The starting design was a helical minibinder of 73 residues, modelled against a PD-(D/E)XK endonuclease-like domain-containing protein from Candidatus Lokiarchaeota archaeon.

Target sequence: MIRRRDFIHQKIKYSFNWNVENHKAKMRQLYSNREEFKKLGIFLKRIYQGAIPDNLFNMKSIARASQFRITGLKNSYVKSLSKKLIRKEKIKLYNEDYKLSKFAQNVFLNYQKNQIKKIPGHEPILKNILIKDKDSIAIEVPIWYKNNVKNLTGHIDLIQIDNNRIKVIDYKPEGKFFYSLPQVATYGLLIKKLIKTEELTCISFNKNKAWEYKPELLLSSDLKEYLMLHKVKRTWENYI

Starting binder: MDKDEFQLFFFELSDEQLDEYYEEFLEIMKEYNLTGEEIINYFEEFLDKNPRLDDETEAKNFLKYLKEKGKKR

Folding the sequences together gives this model.
Amino acid sequence: MIRRRDFIHQKIKYSFNWNVENHKAKMRQLYSNREEFKKLGIFLKRIYQGAIPDNLFNMKSIARASQFRITGLKNSYVKSLSKKLIRKEKIKLYNEDYKLSKFAQNVFLNYQKNQIKKIPGHEPILKNILIKDKDSIAIEVPIWYKNNVKNLTGHIDLIQIDNNRIKVIDYKPEGKFFYSLPQVATYGLLIKKLIKTEELTCISFNKNKAWEYKPELLLSSDLKEYLMLHKVKRTWENYI
Amino acid sequence: MDKDEFQLFFFELSDEQLDEYYEEFLEIMKEYNLTGEEIINYFEEFLDKNPRLDDETEAKNFLKYLKEKGKKR
């Protein structure tokens, strides 16, 4: 059973979908009955009930995690740093045989076979994954952080429970994962903070490849010092 | 359940209400020796049994629910 709720935030429609059967199956497989997975279930249930701060999402003065991007760095430097992070095993690289990449490929092939000329958007890709993949729990998940100093919102493309880990996943069809790394890592850090889990990774993927990394990579000296040296603005640091 | 988690689920509470209700929550946990796992289970039960209301009312009702469960065990 997939449960759905639509939200409109700043004139953009988001379609939250929660695969309750996949979630329950993962809960039955966990011997320790881990508290973080129950907390995730309660969080997703509240979203399905519409218990989210819509006013926070609709305020233009509140930061959105999708605004956190690495900009102003030459492509050659992006390529060099990306290769270094992969070599140091801070980013794990997957090729086109990665499971989520294969799901994306199948949607592209289905469009081609049915002579659909437009490129599949996020919704066809994510819904197909949610229906077919046993590890996938929810898509287009609103997330927020609010206190007296910092306010932040976002929408997570996909959440998985895989190998007793929560995975926070973002679909980037153009494959420019370094550019959006601050966005996706911020989603991971928010989930870790709200659910109090230590076992979480972030994934960026498209039909050809994927990157997997711990969200703490965003705060690492390797990345921070490099961006400082090149005078790249780090807008996310005031929020996380 | 810490204060940030409490605020997440009862996000309409003012800072003053959050401080007041969270302090009562801590007193209930201590008085009845409730574990984190028990709290999460009781919260899930509470949400299943009750419709969505305003956060002030839900927080008060949840704290009352915890007291009732603590007394029975």

The binder sat mainly on its first and third helices. Its Leu8, Phe9 and Phe11 covered a largely hydrophobic surface including target Ile42, Phe43, Pro53 and Trp144. Binder Ile40, Phe43 and Leu47 lay along a target helix, while acidic side chains paired with target Lys39, Lys45, Arg46 and Lys196.

All structures and outcomes here came from computation, with no laboratory measurement. Each candidate was compared with the baseline, the best design up to that point.

## Candidate 1: Asp2Glu

Asp2Glu left the ranking about the same and was not kept. Either acid in this N-terminal loop formed a salt bridge with target Lys196. New bridges from binder Asp4 and Glu44 brought no evident benefit.

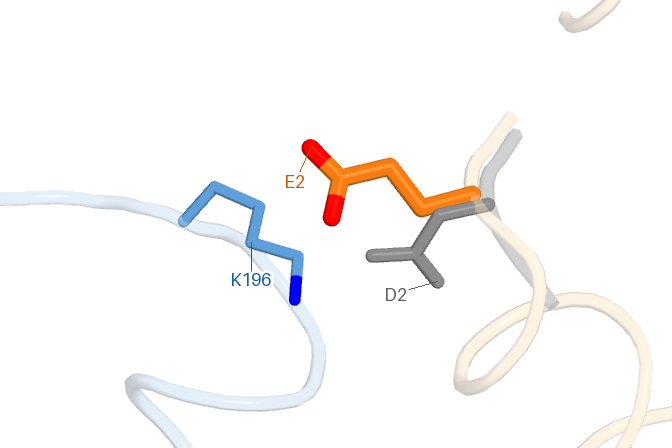
Asp2Glu beside target Lys196, with the old side chain gray, the new one orange and the target blue. Each close-up shows one of several predicted models, with close polar atoms joined by dashes; the text counts only contacts that most of the models share.

## Candidate 2: Gln7Asp

With Gln7Asp, predicted affinity was essentially unchanged, and the baseline stood. This first-helix glutamine only grazed target Lys146, and aspartate found no lasting partner, so there was probably little to lose.

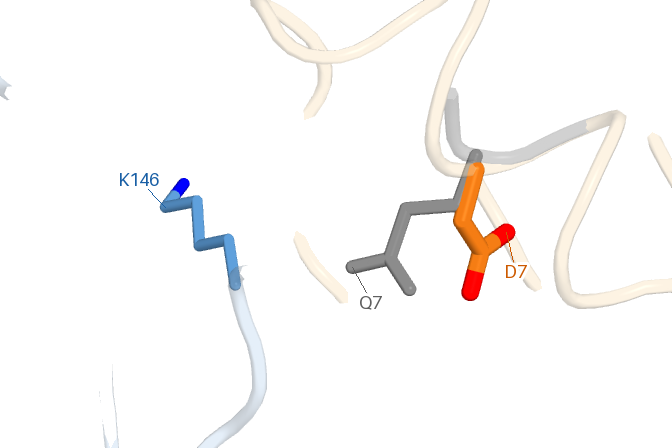
Gln7Asp near target Lys146.

## Candidate 3: Ile40Leu

Ile40Leu ranked far higher and became the baseline. In the third helix, leucine kept isoleucine's packing against target Glu35, Lys38 and Lys39 and also reached Ile42. Binder Glu44 gained a salt bridge to target Lys38. Leucine branches farther from the backbone and generally suits helices better, which may have allowed a closer fit.

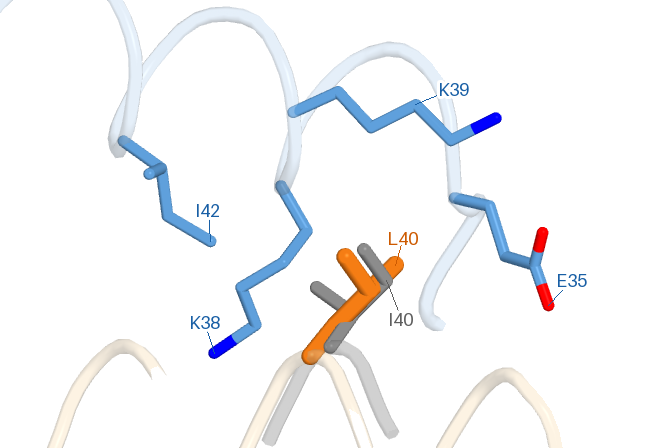
Ile40Leu among target Glu35, Lys38, Lys39 and Ile42.

## Candidate 4: Phe11Trp

Predicted affinity decreased sharply with Phe11Trp, which was dropped. The loop phenylalanine rested against target Ala51, Ile52 and Pro53, and tryptophan touched these plus Trp144. The contacts alone did not explain the decrease, though the larger ring may have fitted awkwardly.

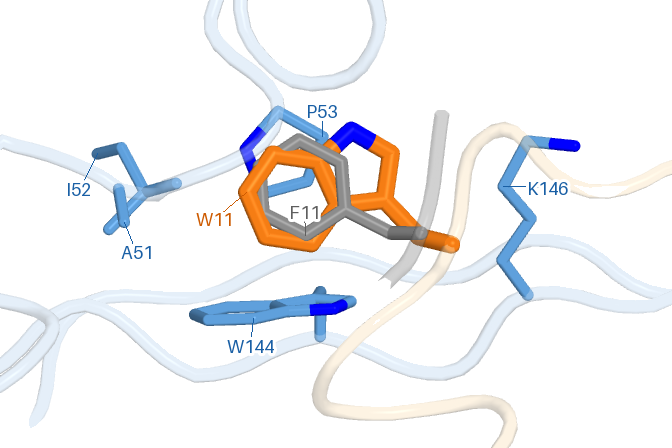
Phe11Trp with target Ala51, Ile52, Pro53 and Trp144.

## Candidate 5: Leu47Gln

Leu47Gln ranked far lower, so leucine stayed in the third helix. Glutamine traded packing against target Arg46 for contact with Ile42 and Lys45, including a hydrogen bond to the Ile42 backbone. Binder Glu44 lost its hold on those same residues. A polar amide apparently replaced the hydrophobic packing poorly.

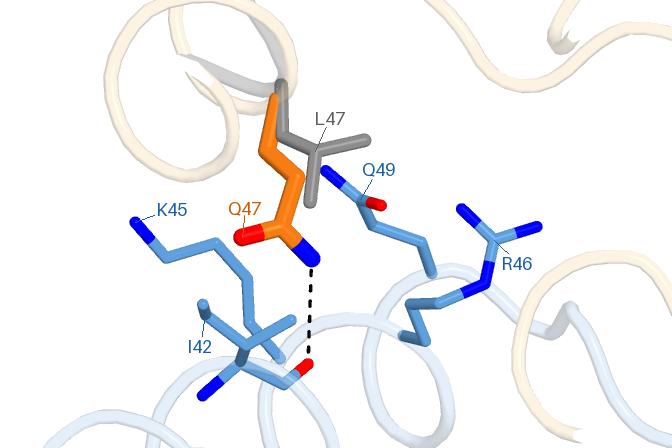
Leu47Gln with target Ile42, Lys45, Arg46 and Gln49.

## Candidate 6: Arg52Lys

Arg52Lys caused a large decrease in predicted affinity and was discarded. Both loop residues touched target Ala51, but lysine no longer sat near the like charge of target Arg46. Despite that apparent relief, binder Phe9 lost its backbone hydrogen bond to Arg46, and binder Asp55 its salt bridge. Arginine's flat guanidinium group may have helped organize this region.

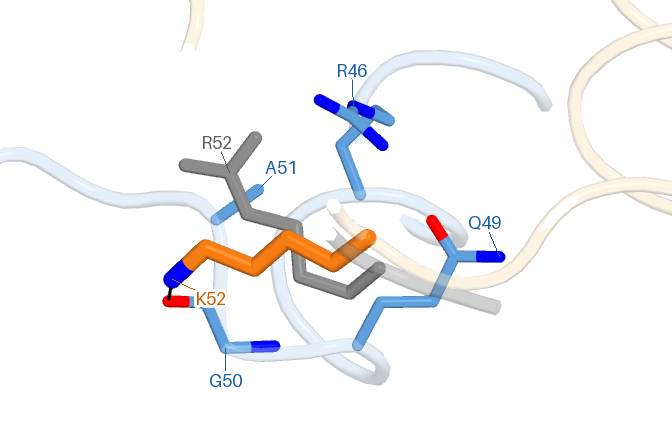
Arg52Lys near target Arg46, Gln49, Gly50 and Ala51.

## Candidate 7: Glu5Asp

Glu5Asp ranked higher and joined Leu40 in the baseline. The shorter acid in the first helix kept its packing and salt bridge with target Lys39 but gave up the bridge to Lys196. Binder Gln7 gained a hydrogen bond to the backbone of target Lys146. Aspartate may have let the helix settle more favorably.

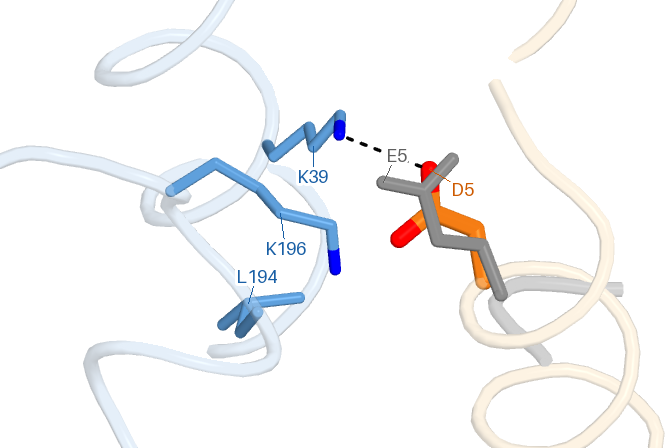
Glu5Asp with target Lys39, Leu194 and Lys196.

## Candidate 8: Asp55Val

The ranking held steady with Asp55Val, which was not adopted. This fourth-helix position went from a salt bridge with target Arg46 to a glancing contact, while binder Phe9 swapped its backbone hydrogen bond to Arg46 for packing. Those polar links thus seemed dispensable, and their loss was probably not the whole explanation for Arg52Lys.

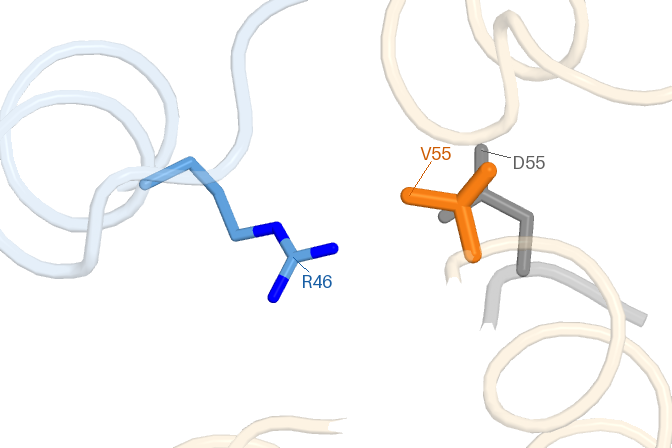
Asp55Val beside target Arg46.

## Candidate 9: Asp2Glu

On the updated baseline, Asp2Glu again made no real difference to predicted affinity and was left out. The salt bridge to target Lys196 persisted, suggesting that the loop accommodated either length of acid.

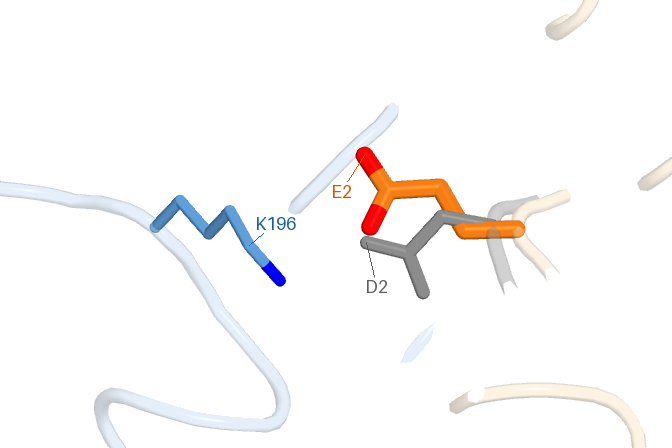
Asp2Glu and target Lys196.

## Candidate 10: Phe11Tyr

Phe11Tyr ranked lower, and phenylalanine was retained. Tyrosine added a hydrogen bond to the backbone of target Ile52 but lost contact with Trp144, and the binder's contacts around target Arg46 rearranged. Together with the tryptophan result, this suggested a site sized for an unsubstituted phenyl ring.

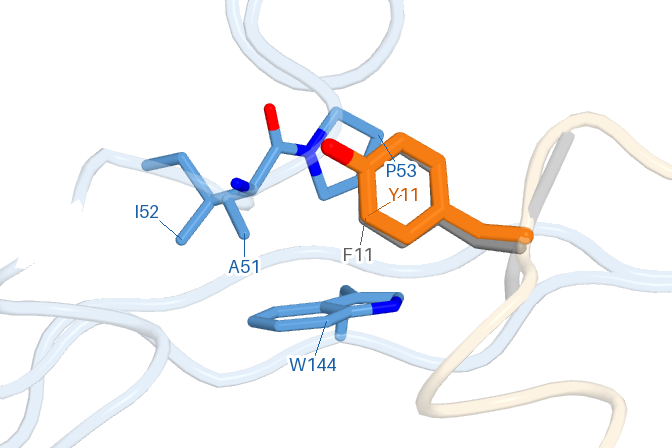
Phe11Tyr among target Ala51, Ile52, Pro53 and Trp144.

## Candidate 11: Leu8Tyr

Predicted affinity increased with Leu8Tyr, which was carried forward alongside Asp5 and Leu40. Tyrosine preserved this first-helix position's packing against target Phe43, Trp144 and Leu194 and added a hydrogen bond to the Trp144 backbone. A hydrophobic ring with a polar tip plausibly satisfied both needs, outweighing contacts lost by binder Gln7 and Glu44.

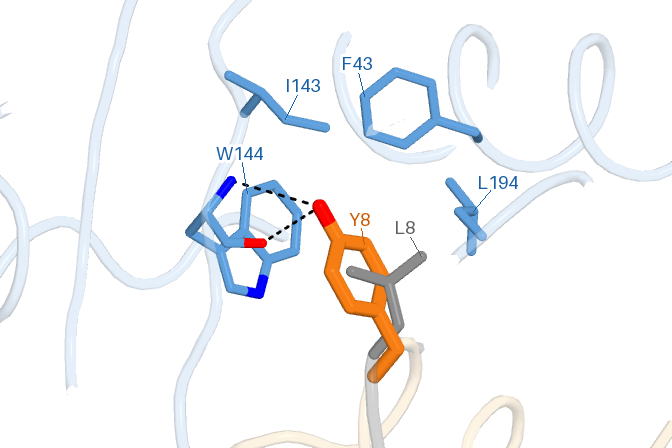
Leu8Tyr with target Phe43, Ile143, Trp144 and Leu194.

## Candidate 12: Arg52Lys

Repeated with Tyr8 in place, Arg52Lys again ranked far lower and was rejected. Arginine had lain against target Ala51 and near Arg46. The lysine variant could not be placed reliably, so its contacts offered no explanation.

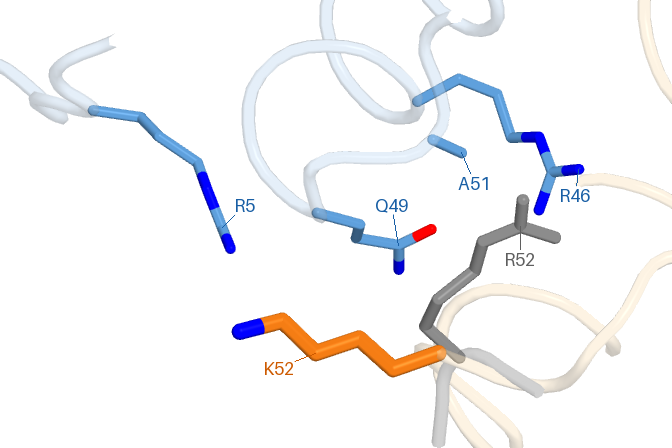
Arg52Lys laid onto the baseline pose, near target Arg46, Gln49 and Ala51.

## Candidate 13: Asp48Gln

Asp48Gln decreased predicted affinity steeply and was set aside. The third-helix aspartate had formed a salt bridge with target Lys45, which a neutral amide cannot do. Losing the charge was a likely cause, although the variant's binding geometry was uncertain.

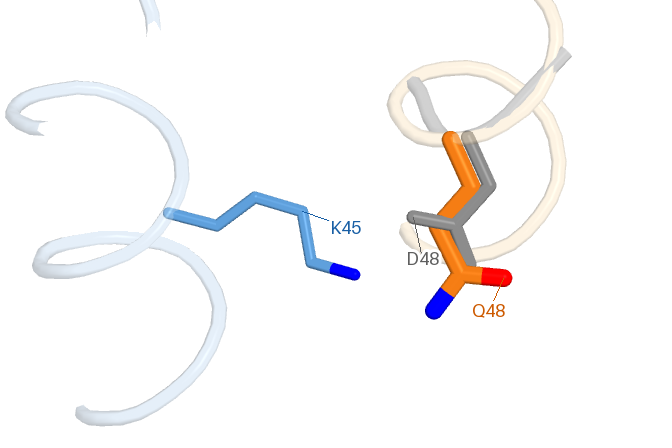
Asp48Gln overlaid on the baseline pose beside target Lys45.

## Candidate 14: Gly36Ala

Gly36Ala ranked about level with the baseline and was not kept. Both residues merely brushed target Glu35 from the third helix, so the extra methyl group seemed to add little.

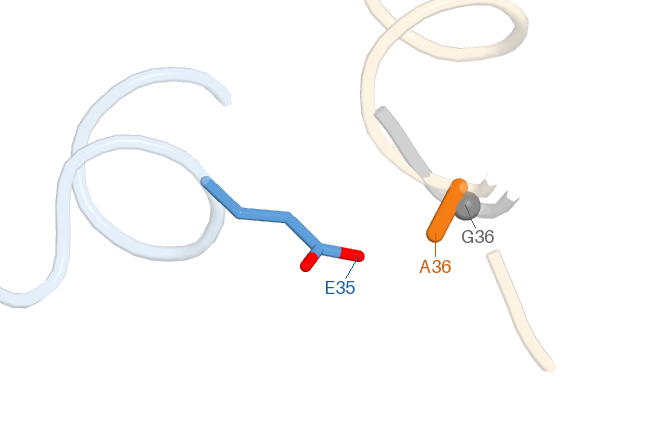
Gly36Ala near target Glu35.

## Candidate 15: Gln7Ser

Predicted affinity scarcely moved with Gln7Ser, and glutamine remained. Its faint contacts with target Lys146 and Asn147 gave way to no consistent contact. As with aspartate, position 7 appeared peripheral.

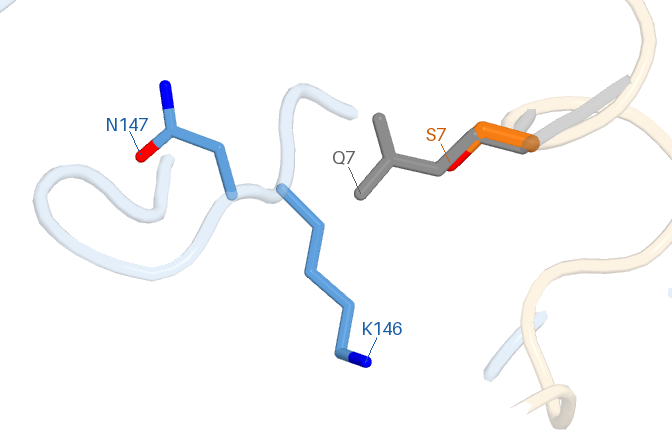
Gln7Ser with target Lys146 and Asn147.

## Candidate 16: Asp5His

Asp5His ranked far lower and was dropped. Aspartate had paired with target Lys39, whereas the histidine variant had no dependable placement. Since glutamate had also made that bridge, a bulky, mostly neutral ring probably lacked the charge this site favored.

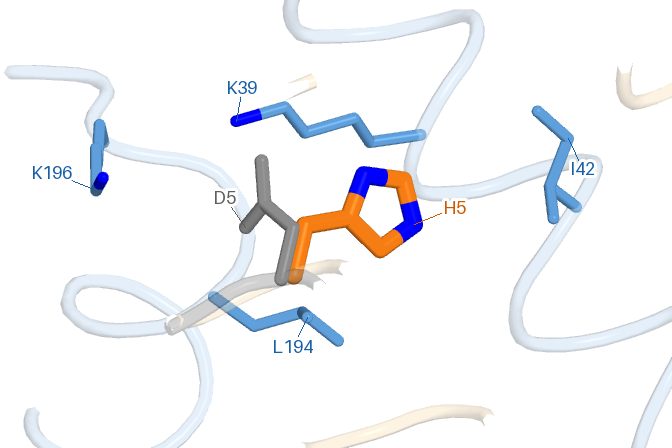
Asp5His laid onto the baseline pose, with target Lys39, Ile42, Leu194 and Lys196.

## Candidate 17: Phe9Asp

A large decrease in predicted affinity followed Phe9Asp, so the baseline stood. The first-helix phenylalanine had nestled against target Ile42, Phe43 and Arg46. No trustworthy arrangement emerged with aspartate, presumably because a small charged group could not cover that largely nonpolar surface.

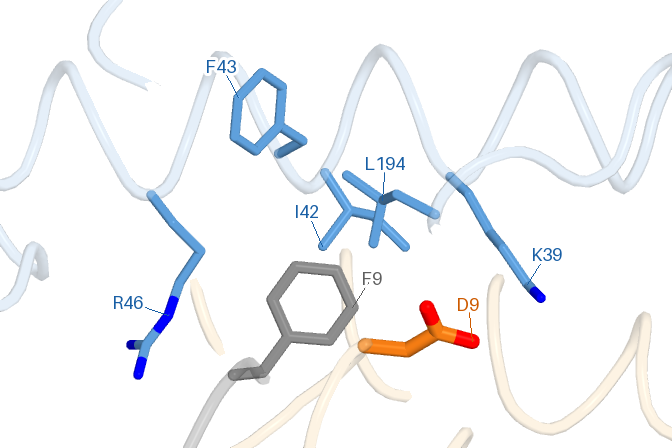
Phe9Asp overlaid on the baseline pose near target Ile42, Phe43 and Arg46.

## Candidate 18: Leu47Asn

Leu47Asn ranked much lower and was discarded. Leucine had lain against target Lys45 and Arg46, but asparagine met target Arg28 instead, suggesting that the binder had shifted. Binder Leu40, Glu44 and Asp55 also lost contacts. Like glutamine, this amide seemed unable to stand in for a hydrophobic side chain.

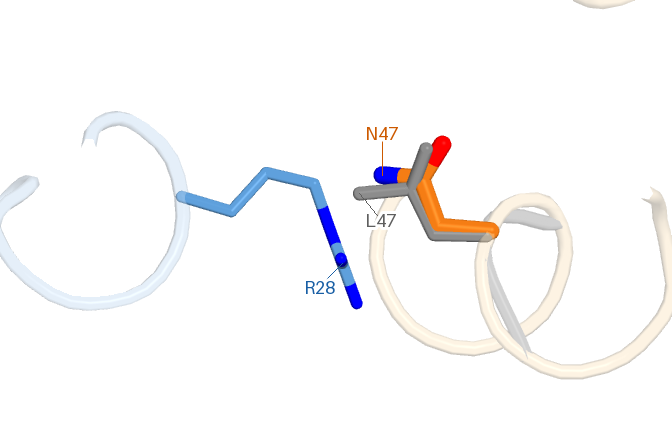
Leu47Asn near target Arg28, with the old binder laid onto the new pose.

## The resulting design

Candidate 11, carrying Glu5Asp, Leu8Tyr and Ile40Leu, was the best overall. It ranked far higher than the start, and its interface was predicted with confidence.

Final binder: MDKDDFQYFFFELSDEQLDEYYEEFLEIMKEYNLTGEEILNYFEEFLDKNPRLDDETEAKNFLKYLKEKGKKR

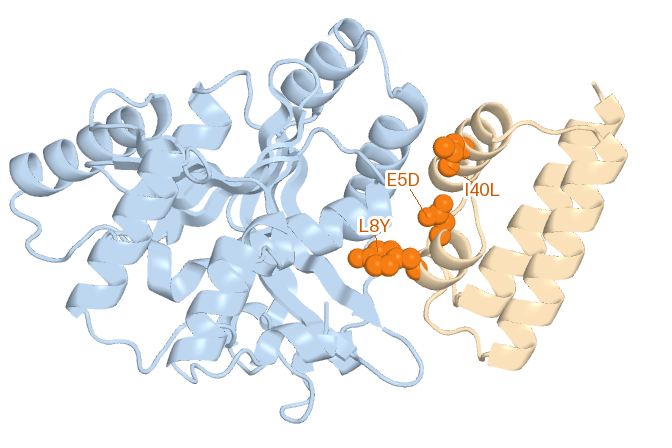
The final complex, with the target pale blue, the binder pale orange and the substituted side chains as orange spheres.

The predictions favored a closely fitted hydrophobic center. On the binder, that meant tyrosine at position 8 to pack against and hydrogen-bond with target Trp144, phenylalanine at 9 and leucine at 40 around target Ile42, phenylalanine at 11 against the target's Ala51 to Pro53 loop, and leucine at 47 along target Lys45 and Arg46. Around this center they favored aspartates at binder positions 5 and 48, facing target Lys39 and Lys45, and arginine at 52 despite its positive neighbor.

Binder positions 2, 7, 36 and 55 tolerated the substitutions tried. The changes to avoid, by these predictions, were larger rings at 11, an acid at 9, amides at 47, loss of the negative charge at 5 or 48, and lysine at 52.